Biochemist: A lone tyrosine sits among acidic and hydrophobic residues in the helical part of this site, on a 2Fe-2S iron-sulfur cluster-binding protein from an unclassified Microbulbifer.

The target sequence is: MEIQVKTREGESQSIEVESGSNLMQVLSEDFDVAGTCGGSASCGTCHIYLNATWTQILGEQTEDESYMLEALADMVEVRPGSRLACQITLCEEHCGLQLELAPEV

The starting minibinder, of 87 residues, is: DDYEDEIKIYRMIYRFHRNMRKIFSNILRLLILIRYLNHHHHHHHHHHKKLIKKLKKQIRTQIKIALRVFYKFIIRVLRILRRRRRR

Backbone model:
Amino acid sequence: MEIQVKTREGESQSIEVESGSNLMQVLSEDFDVAGTCGGSASCGTCHIYLNATWTQILGEQTEDESYMLEALADMVEVRPGSRLACQITLCEEHCGLQLELAPEV
Amino acid sequence: DDYEDEIKIYRMIYRFHRNMRKIFSNILRLLILIRYLNHHHHHHHHHHKKLIKKLKKQIRTQIKIALRVFYKFIIRVLRILRRRRRR
């Protein structure tokens, strides 16, 4: 399956990913995403922005994700479409996912 | 009601403790990696020097996040305690 990533520099790249993959791990391989917390929603390095359509498709933030995003709000822009990529497991319904990397904290 | 407030405070303490443990674990992991790189870098030290600088920046970010988590926790607890005093 394929997803589109807009880098912090504004460049869009398409990458091929496997269904069942953790989005943060995918991003850490090809982009400047550190993944410091290993998926525990505690470091903020995997912060991304989704448009309104993909926000609806991917569903709600987890409780820990929301808690971390609230703490980040003073350091970086947090939008309605903000997510932590480590909380997203890719599936075939996510083919064509469009995301933007948030500024580095 | 006092019972509901006690449950809210307990949940807040649990969430705070859980998230602070994760943040401190992140910092510890980064410090261990920096110590390893400093100890075993004798043939790639230019590359490791840039990586160490990046890891130190990540530690500073984690400390900033910990301070914000702590501040938000304190404010929320004090807000509940002020409401109880008015009763």

Structural biologist: That tyrosine is the target's Y67. The structures and binding effects here are all computed, and none has been tested experimentally. Edits are always in the binder, and the partners they touch are the target's. Each variant is compared with the baseline, the best design so far.

Biochemist: Take Q62R+I65Y, in the binder's second helix. Q62 hydrogen-bonds to the C43 backbone, and I65 packs against M68, L72 and M75. Does the fit improve?

Structural biologist: No, predicted binding worsens, and no reliable pose emerges. Larger side chains may crowd the interface, but either edit could be responsible.

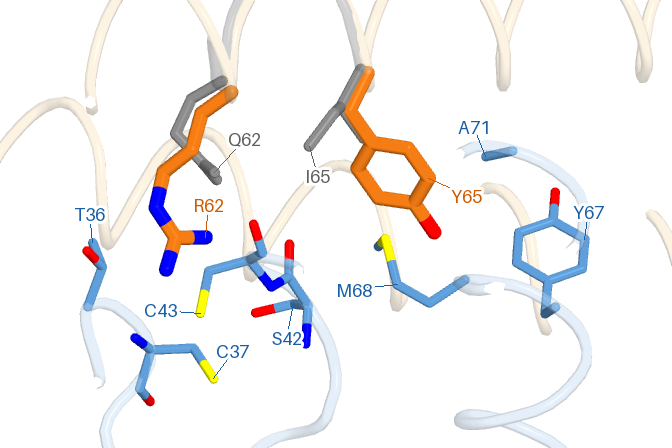
Q62R+I65Y overlaid on the earlier pose near target C43, M68 and A71, with old side chains gray, new ones orange and target residues blue. The close-ups each come from a single predicted structure, whose polar contacts are dashed; the text counts only contacts that most of the models share.

Biochemist: N26, in the first helix, touches C37 and hydrogen-bonds to S42, while K64 rests on M75. What consequence does N26V+K64M have?

Structural biologist: Predicted binding weakens, again without a trustworthy pose. Valine cannot make asparagine's side-chain hydrogen bond, which may contribute.

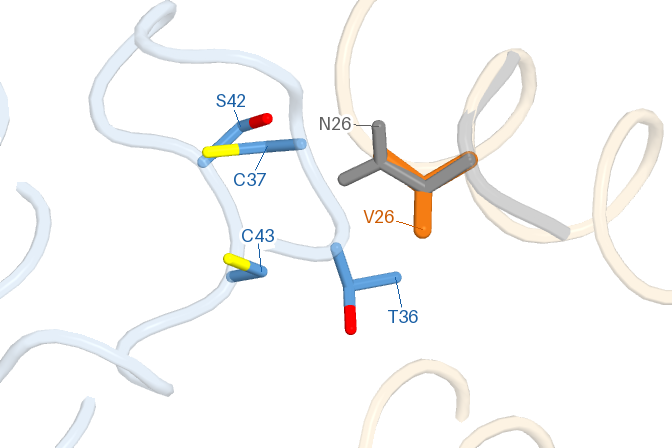
N26V beside target T36, C37, S42 and C43.

Biochemist: R15 lies against Y67 and forms a salt bridge with E63, while F16 grazes Y67. Any penalty from R15M+F16Y?

Structural biologist: None; it's a large predicted bonus, and this becomes the baseline. M15 packs against E63 and Y67 without the salt bridge, and Y16 stays peripheral. Flexible, nonpolar methionine plausibly suits the aromatic ring, though the edits share the credit.

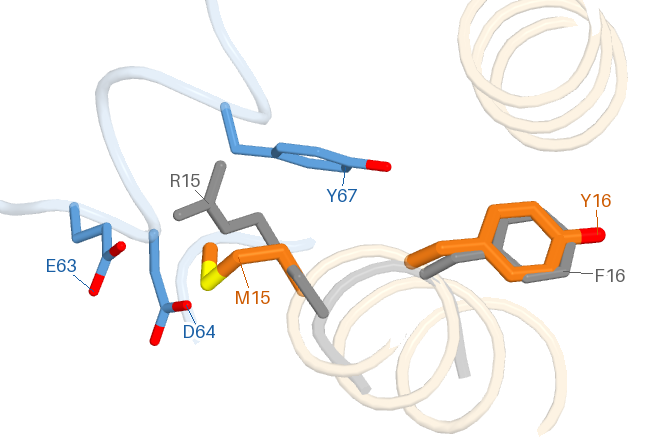
R15M+F16Y near target E63, D64 and Y67.

Biochemist: R11 pairs with E63, I23 brushes S42 and M68, and I65 sits on its hydrophobic patch. Does binding go down with R11E+I23T+I65T?

Structural biologist: Yes, sharply, in the prediction. E11 loses E63, and T23 only skims S42. T65 hydrogen-bonds to the C43 backbone and keeps M68, but leaves L72 and M75. The reversed charge and lost hydrophobic cover probably both hurt.

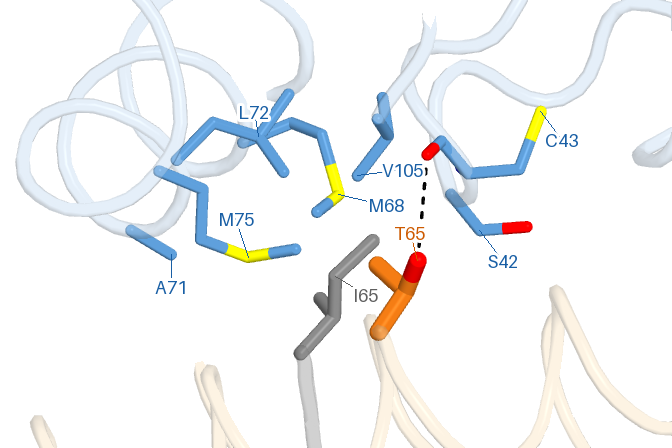
I65T among target C43, M68, L72 and M75.

Biochemist: M15 packs against E63 and Y67, and R68 against D74 and M75. Does M15Y+R68N improve complementarity?

Structural biologist: No, modelled binding is far worse. Y15 keeps its packing and hydrogen-bonds to E63, while N68 trades its packing for a bond to the A71 backbone. The new bonds apparently fail to offset the altered shapes.

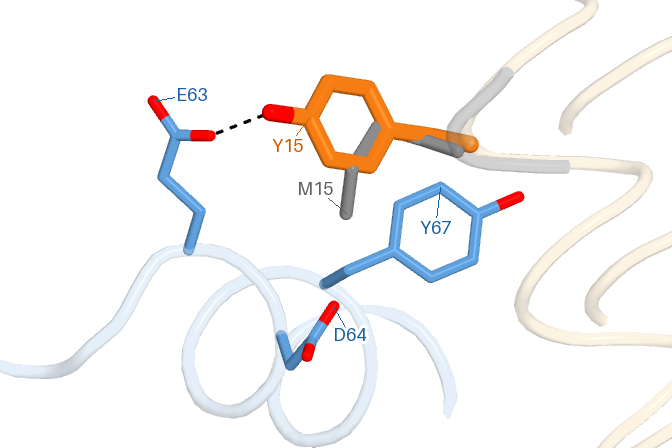
M15Y beside target E63, D64 and Y67.

Biochemist: Y16 hardly reaches Y67, whereas N19 packs against it. What does Y16M+N19H do?

Structural biologist: Predicted binding is about unchanged, so the baseline stays. M16 remains marginal, and H19 keeps Y67 while packing against and hydrogen-bonding to D64. An extra contact need not bring a gain.

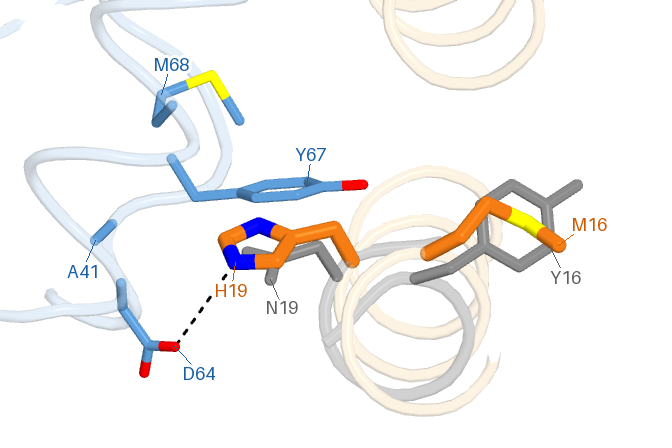
Y16M+N19H near target D64, Y67 and M68.

Biochemist: R18 and K22 both form salt bridges with D64. K22 also packs against S40 and S42 and hydrogen-bonds to the S40 backbone. Any penalty from R18N+K22F?

Structural biologist: Yes, a heavy predicted penalty. N18 scarcely reaches D64, and F22 keeps only the packing. Leaving that carboxylate without its positive partners is a likely cause.

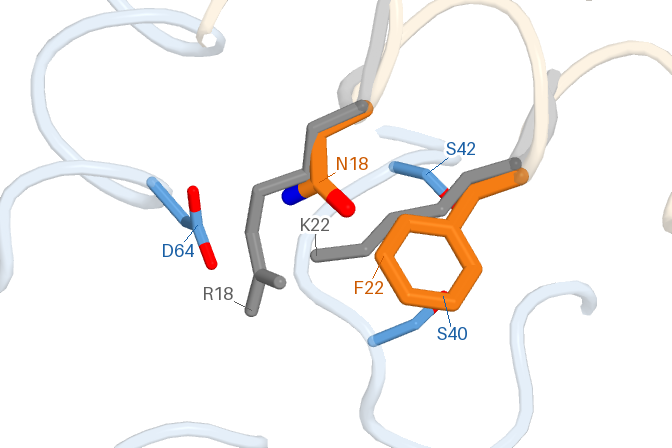
R18N+K22F near target S40, S42 and D64.

Biochemist: Q62 bonds to the C43 backbone, and R68 lies along D74 and M75. Does binding drop with Q62Y+R68I?

Structural biologist: No, it stays about level in the model, and the baseline holds. Y62 packs against S42 and C43 without the bond, I68 adds A71, and binder K72 gains a salt bridge to D74. Gains and losses may cancel.

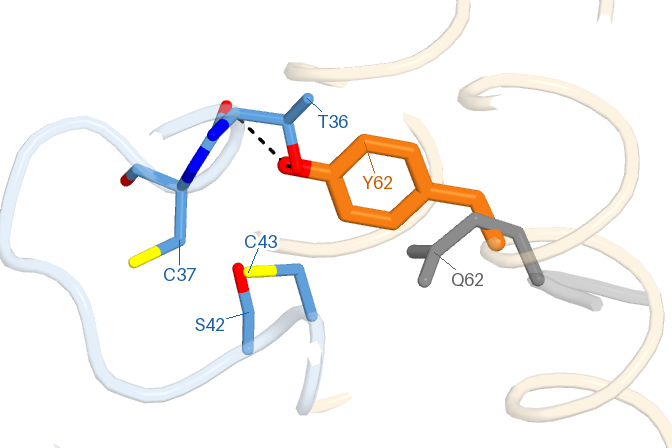
Q62Y beside target T36, C37, S42 and C43.

Biochemist: K22 holds S40, S42 and D64, L30 touches T36, and K72 touches E70 and A71. Is the fit better with K22A+L30Q+K72M?

Structural biologist: No, predicted binding is much worse, with no dependable pose. Removing positive charges facing an acidic surface could explain it, though the edits cannot be separated.

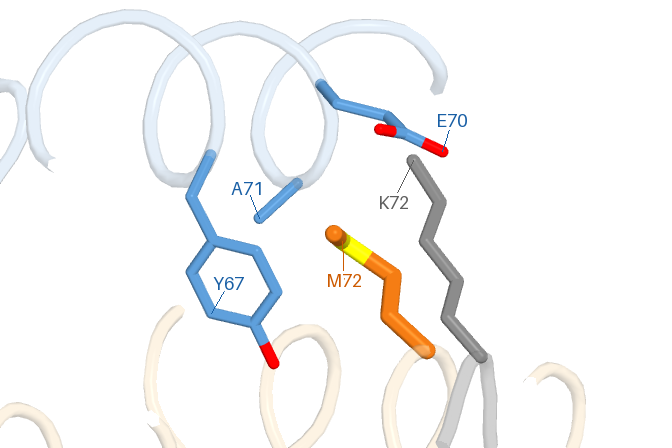
K72M near target Y67, E70 and A71.

Biochemist: What follows from M15G+K22H, which replaces the methionine on Y67 and the lysine on D64?

Structural biologist: Binding is expected to be far weaker, and the pose is uncertain. Glycine offers no side chain for packing and tends to destabilize helices, while histidine is shorter than lysine and mostly neutral.

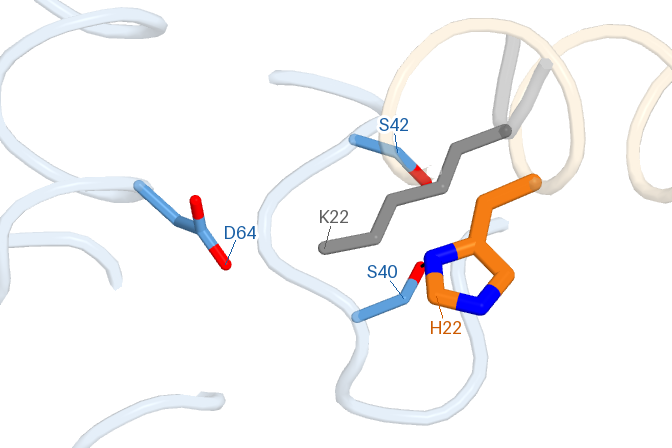
K22H near target S40, S42 and D64.

Biochemist: D5 has no lasting target contact, and R68 rests on D74 and M75. Does D5Y+R68S cost anything?

Structural biologist: No, it brings a predicted gain and becomes the baseline. S68 packs against A71 and hydrogen-bonds to its backbone and to D74, while binder K72 also pairs with D74. A small hydroxyl side chain seems to fit here. Y5 makes no steady contact, but could contribute indirectly.

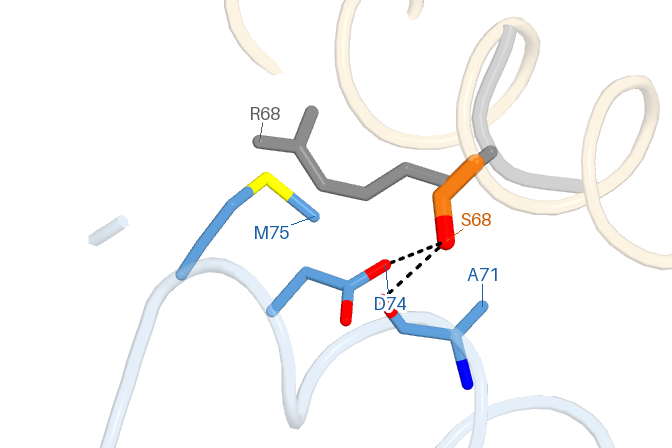
R68S beside target A71, D74 and M75.

Biochemist: K64 touches M75, and K72 now touches E70 and pairs with D74. Does binding fall with K64L+K72Q?

Structural biologist: Yes, the prediction goes down. L64 barely reaches M75, and Q72 bonds to the E70 backbone but loses the salt bridge. Lysine's reach and charge probably serve this acidic edge better.

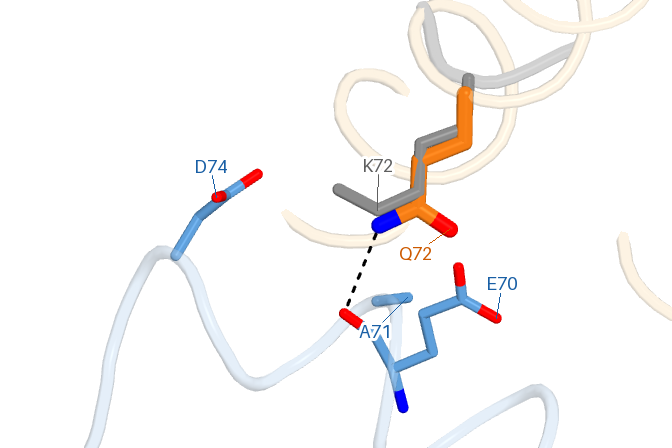
K72Q near target E70, A71 and D74.

Biochemist: R11 pairs with E63, T61 touches V105 and bonds to its backbone, and V69 touches Y67. Does R11H+T61A+V69M improve complementarity?

Structural biologist: Yes, predicted binding improves, making this the baseline. H11 hydrogen-bonds to E63, A61 keeps its packing on V105, and M69 spans Y67, M68 and A71. The longer methionine may fill that surface better, although no edit is isolated. Binder K54 also regains a salt bridge to D32.

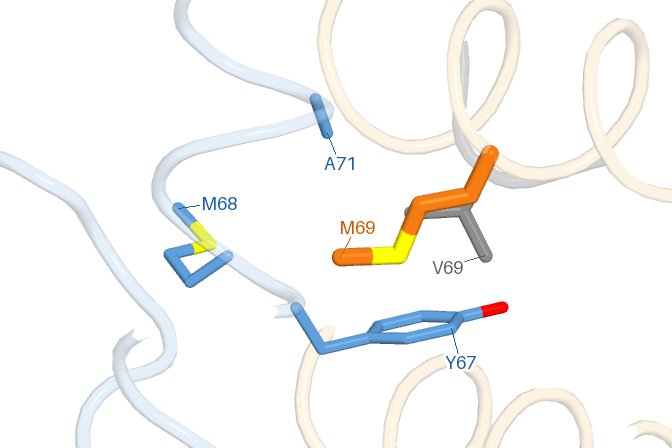
V69M against target Y67, M68 and A71.

Biochemist: M15 still lies on E63 and Y67, with Y16 at the fringe. What is the effect of M15Y+Y16F?

Structural biologist: Modelled binding weakens. Y15 hydrogen-bonds to E63 and F16 stays peripheral, but binder H11 loses its own bond to E63, and K54 loses D32. Both variants with Y15 fare worse, suggesting that methionine fits better.

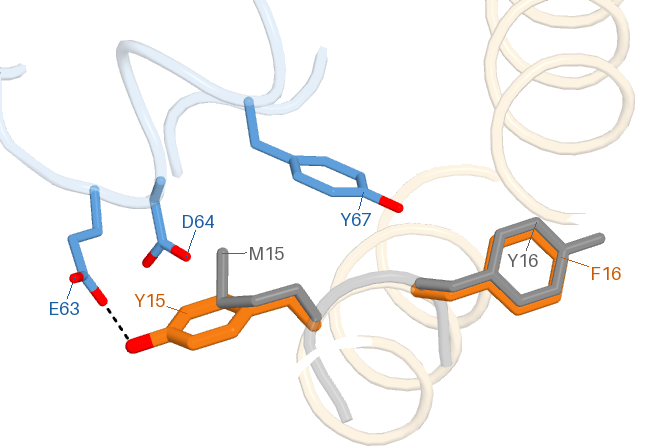
M15Y+Y16F near target E63, D64 and Y67.

Biochemist: I65 covers M68, L72 and M75, S68 bonds to A71 and D74, and R76 pairs with E70. Any penalty from I65V+S68F+R76H?

Structural biologist: Yes, a predicted penalty. V65 loses L72, F68 packs against D74 and M75 without serine's hydrogen bonds, and H76 loses E70. Any of these losses could contribute.

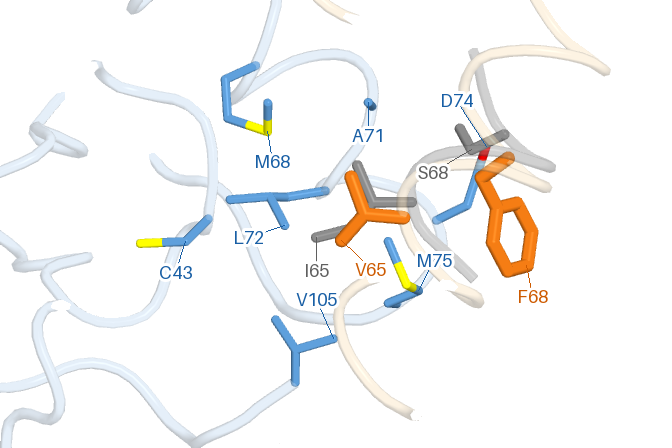
I65V+S68F near target M68, L72, D74 and M75.

Biochemist: R18 pairs with D64, L30 touches T36, and Q62 now bonds to the S42 backbone while touching C43. Does binding decline with R18K+L30R+Q62D?

Structural biologist: Yes, it declines in the model. K18 keeps the salt bridge and R30 hydrogen-bonds to T36, but D62 hardly reaches C43. Aspartate may be too short, and binder N26 and Q58 also lose contacts along the target's loop.

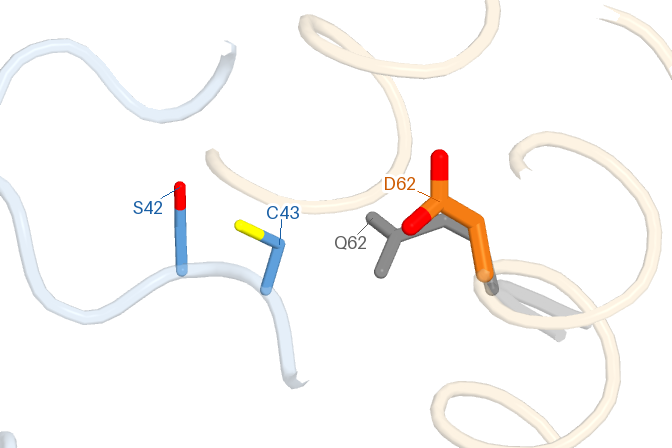
Q62D beside target S42 and C43.

Biochemist: With I65 on the hydrophobic patch and R76 paired with E70, does I65R+R76K fit better?

Structural biologist: No, predicted binding is far worse, with no convincing pose. R76K preserves the charge, so the likelier cause is placing charged arginine against the target's methionines and leucine.

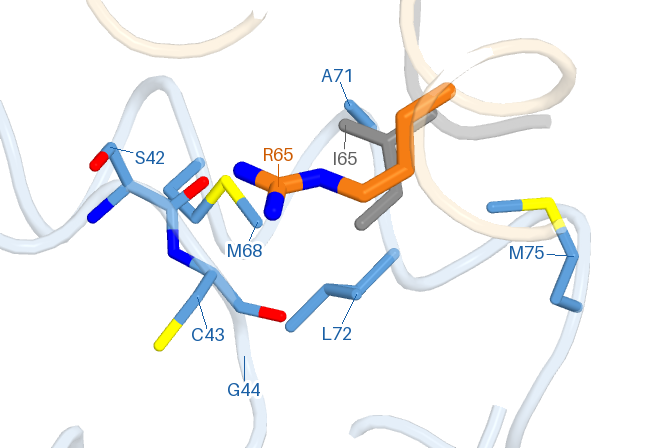
I65R overlaid on the earlier pose near target C43, M68, L72 and M75.

Biochemist: K22 links S40 and D64, and Q62 contacts S42 and C43. What consequence does K22E+Q62F have?

Structural biologist: Computed binding becomes weaker. E22 hydrogen-bonds to S40 and touches S42 but loses D64, while F62 only brushes the loop. The missing salt bridge is a plausible cause.

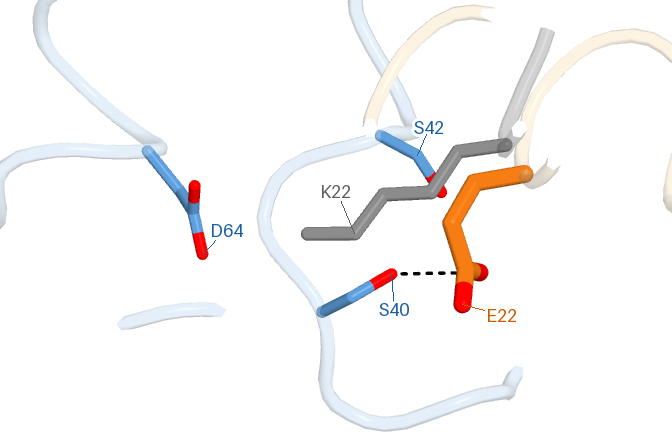
K22E near target S40, S42 and D64.

Biochemist: K22 makes that salt bridge to D64, and S68 hydrogen-bonds to A71 and D74. Is there a penalty for K22R+S68E?

Structural biologist: Yes, a large predicted one. R22 reproduces lysine's contacts, whereas E68 loses serine's hydrogen bonds and puts negative charge beside D74. Repulsion is the likely problem, though arginine's bulk is not ruled out.

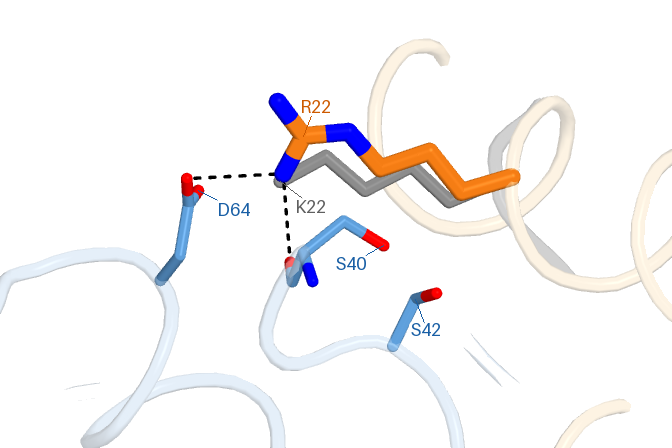
K22R near target S40, S42 and D64.

Biochemist: Which design comes out best overall?

Structural biologist: The one carrying D5Y+R11H+R15M+F16Y+T61A+R68S+V69M. Its modelled interface is confident, and it is predicted to bind far better than the start.

Its sequence is: DDYEYEIKIYHMIYMYHRNMRKIFSNILRLLILIRYLNHHHHHHHHHHKKLIKKLKKQIRAQIKIALSMFYKFIIRVLRILRRRRRR

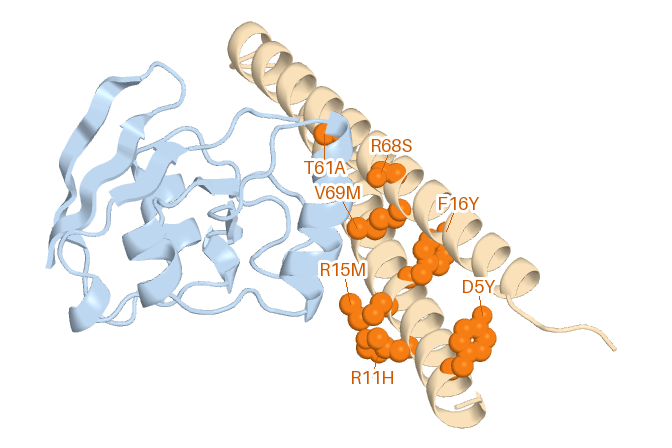
The final complex, with the target pale blue, the binder pale orange and side chains that differ from the start as orange spheres.

Biochemist: So what does this target want from a binder?

Structural biologist: The predictions favor a hydrophobic center bordered by polar and positive side chains, though edits made together leave individual roles inferred. Binder M15 and M69 pack around the target's Y67, and I65 covers its M68, L72 and M75. Every variant replacing I65 or K22 fares worse.

Around that center, they favor binder R18 and K22 facing the target's D64, K72 facing D74, R76 facing E70, and a small serine at binder position 68. Binder N26 and Q62 supply hydrogen bonds to the target's S42 loop, although position 62 shows some tolerance. They argue against tyrosine or glycine at binder position 15, a smaller, aromatic or charged residue at 65, and negative charges at 11, 22 or 68, which face the target's own carboxylates.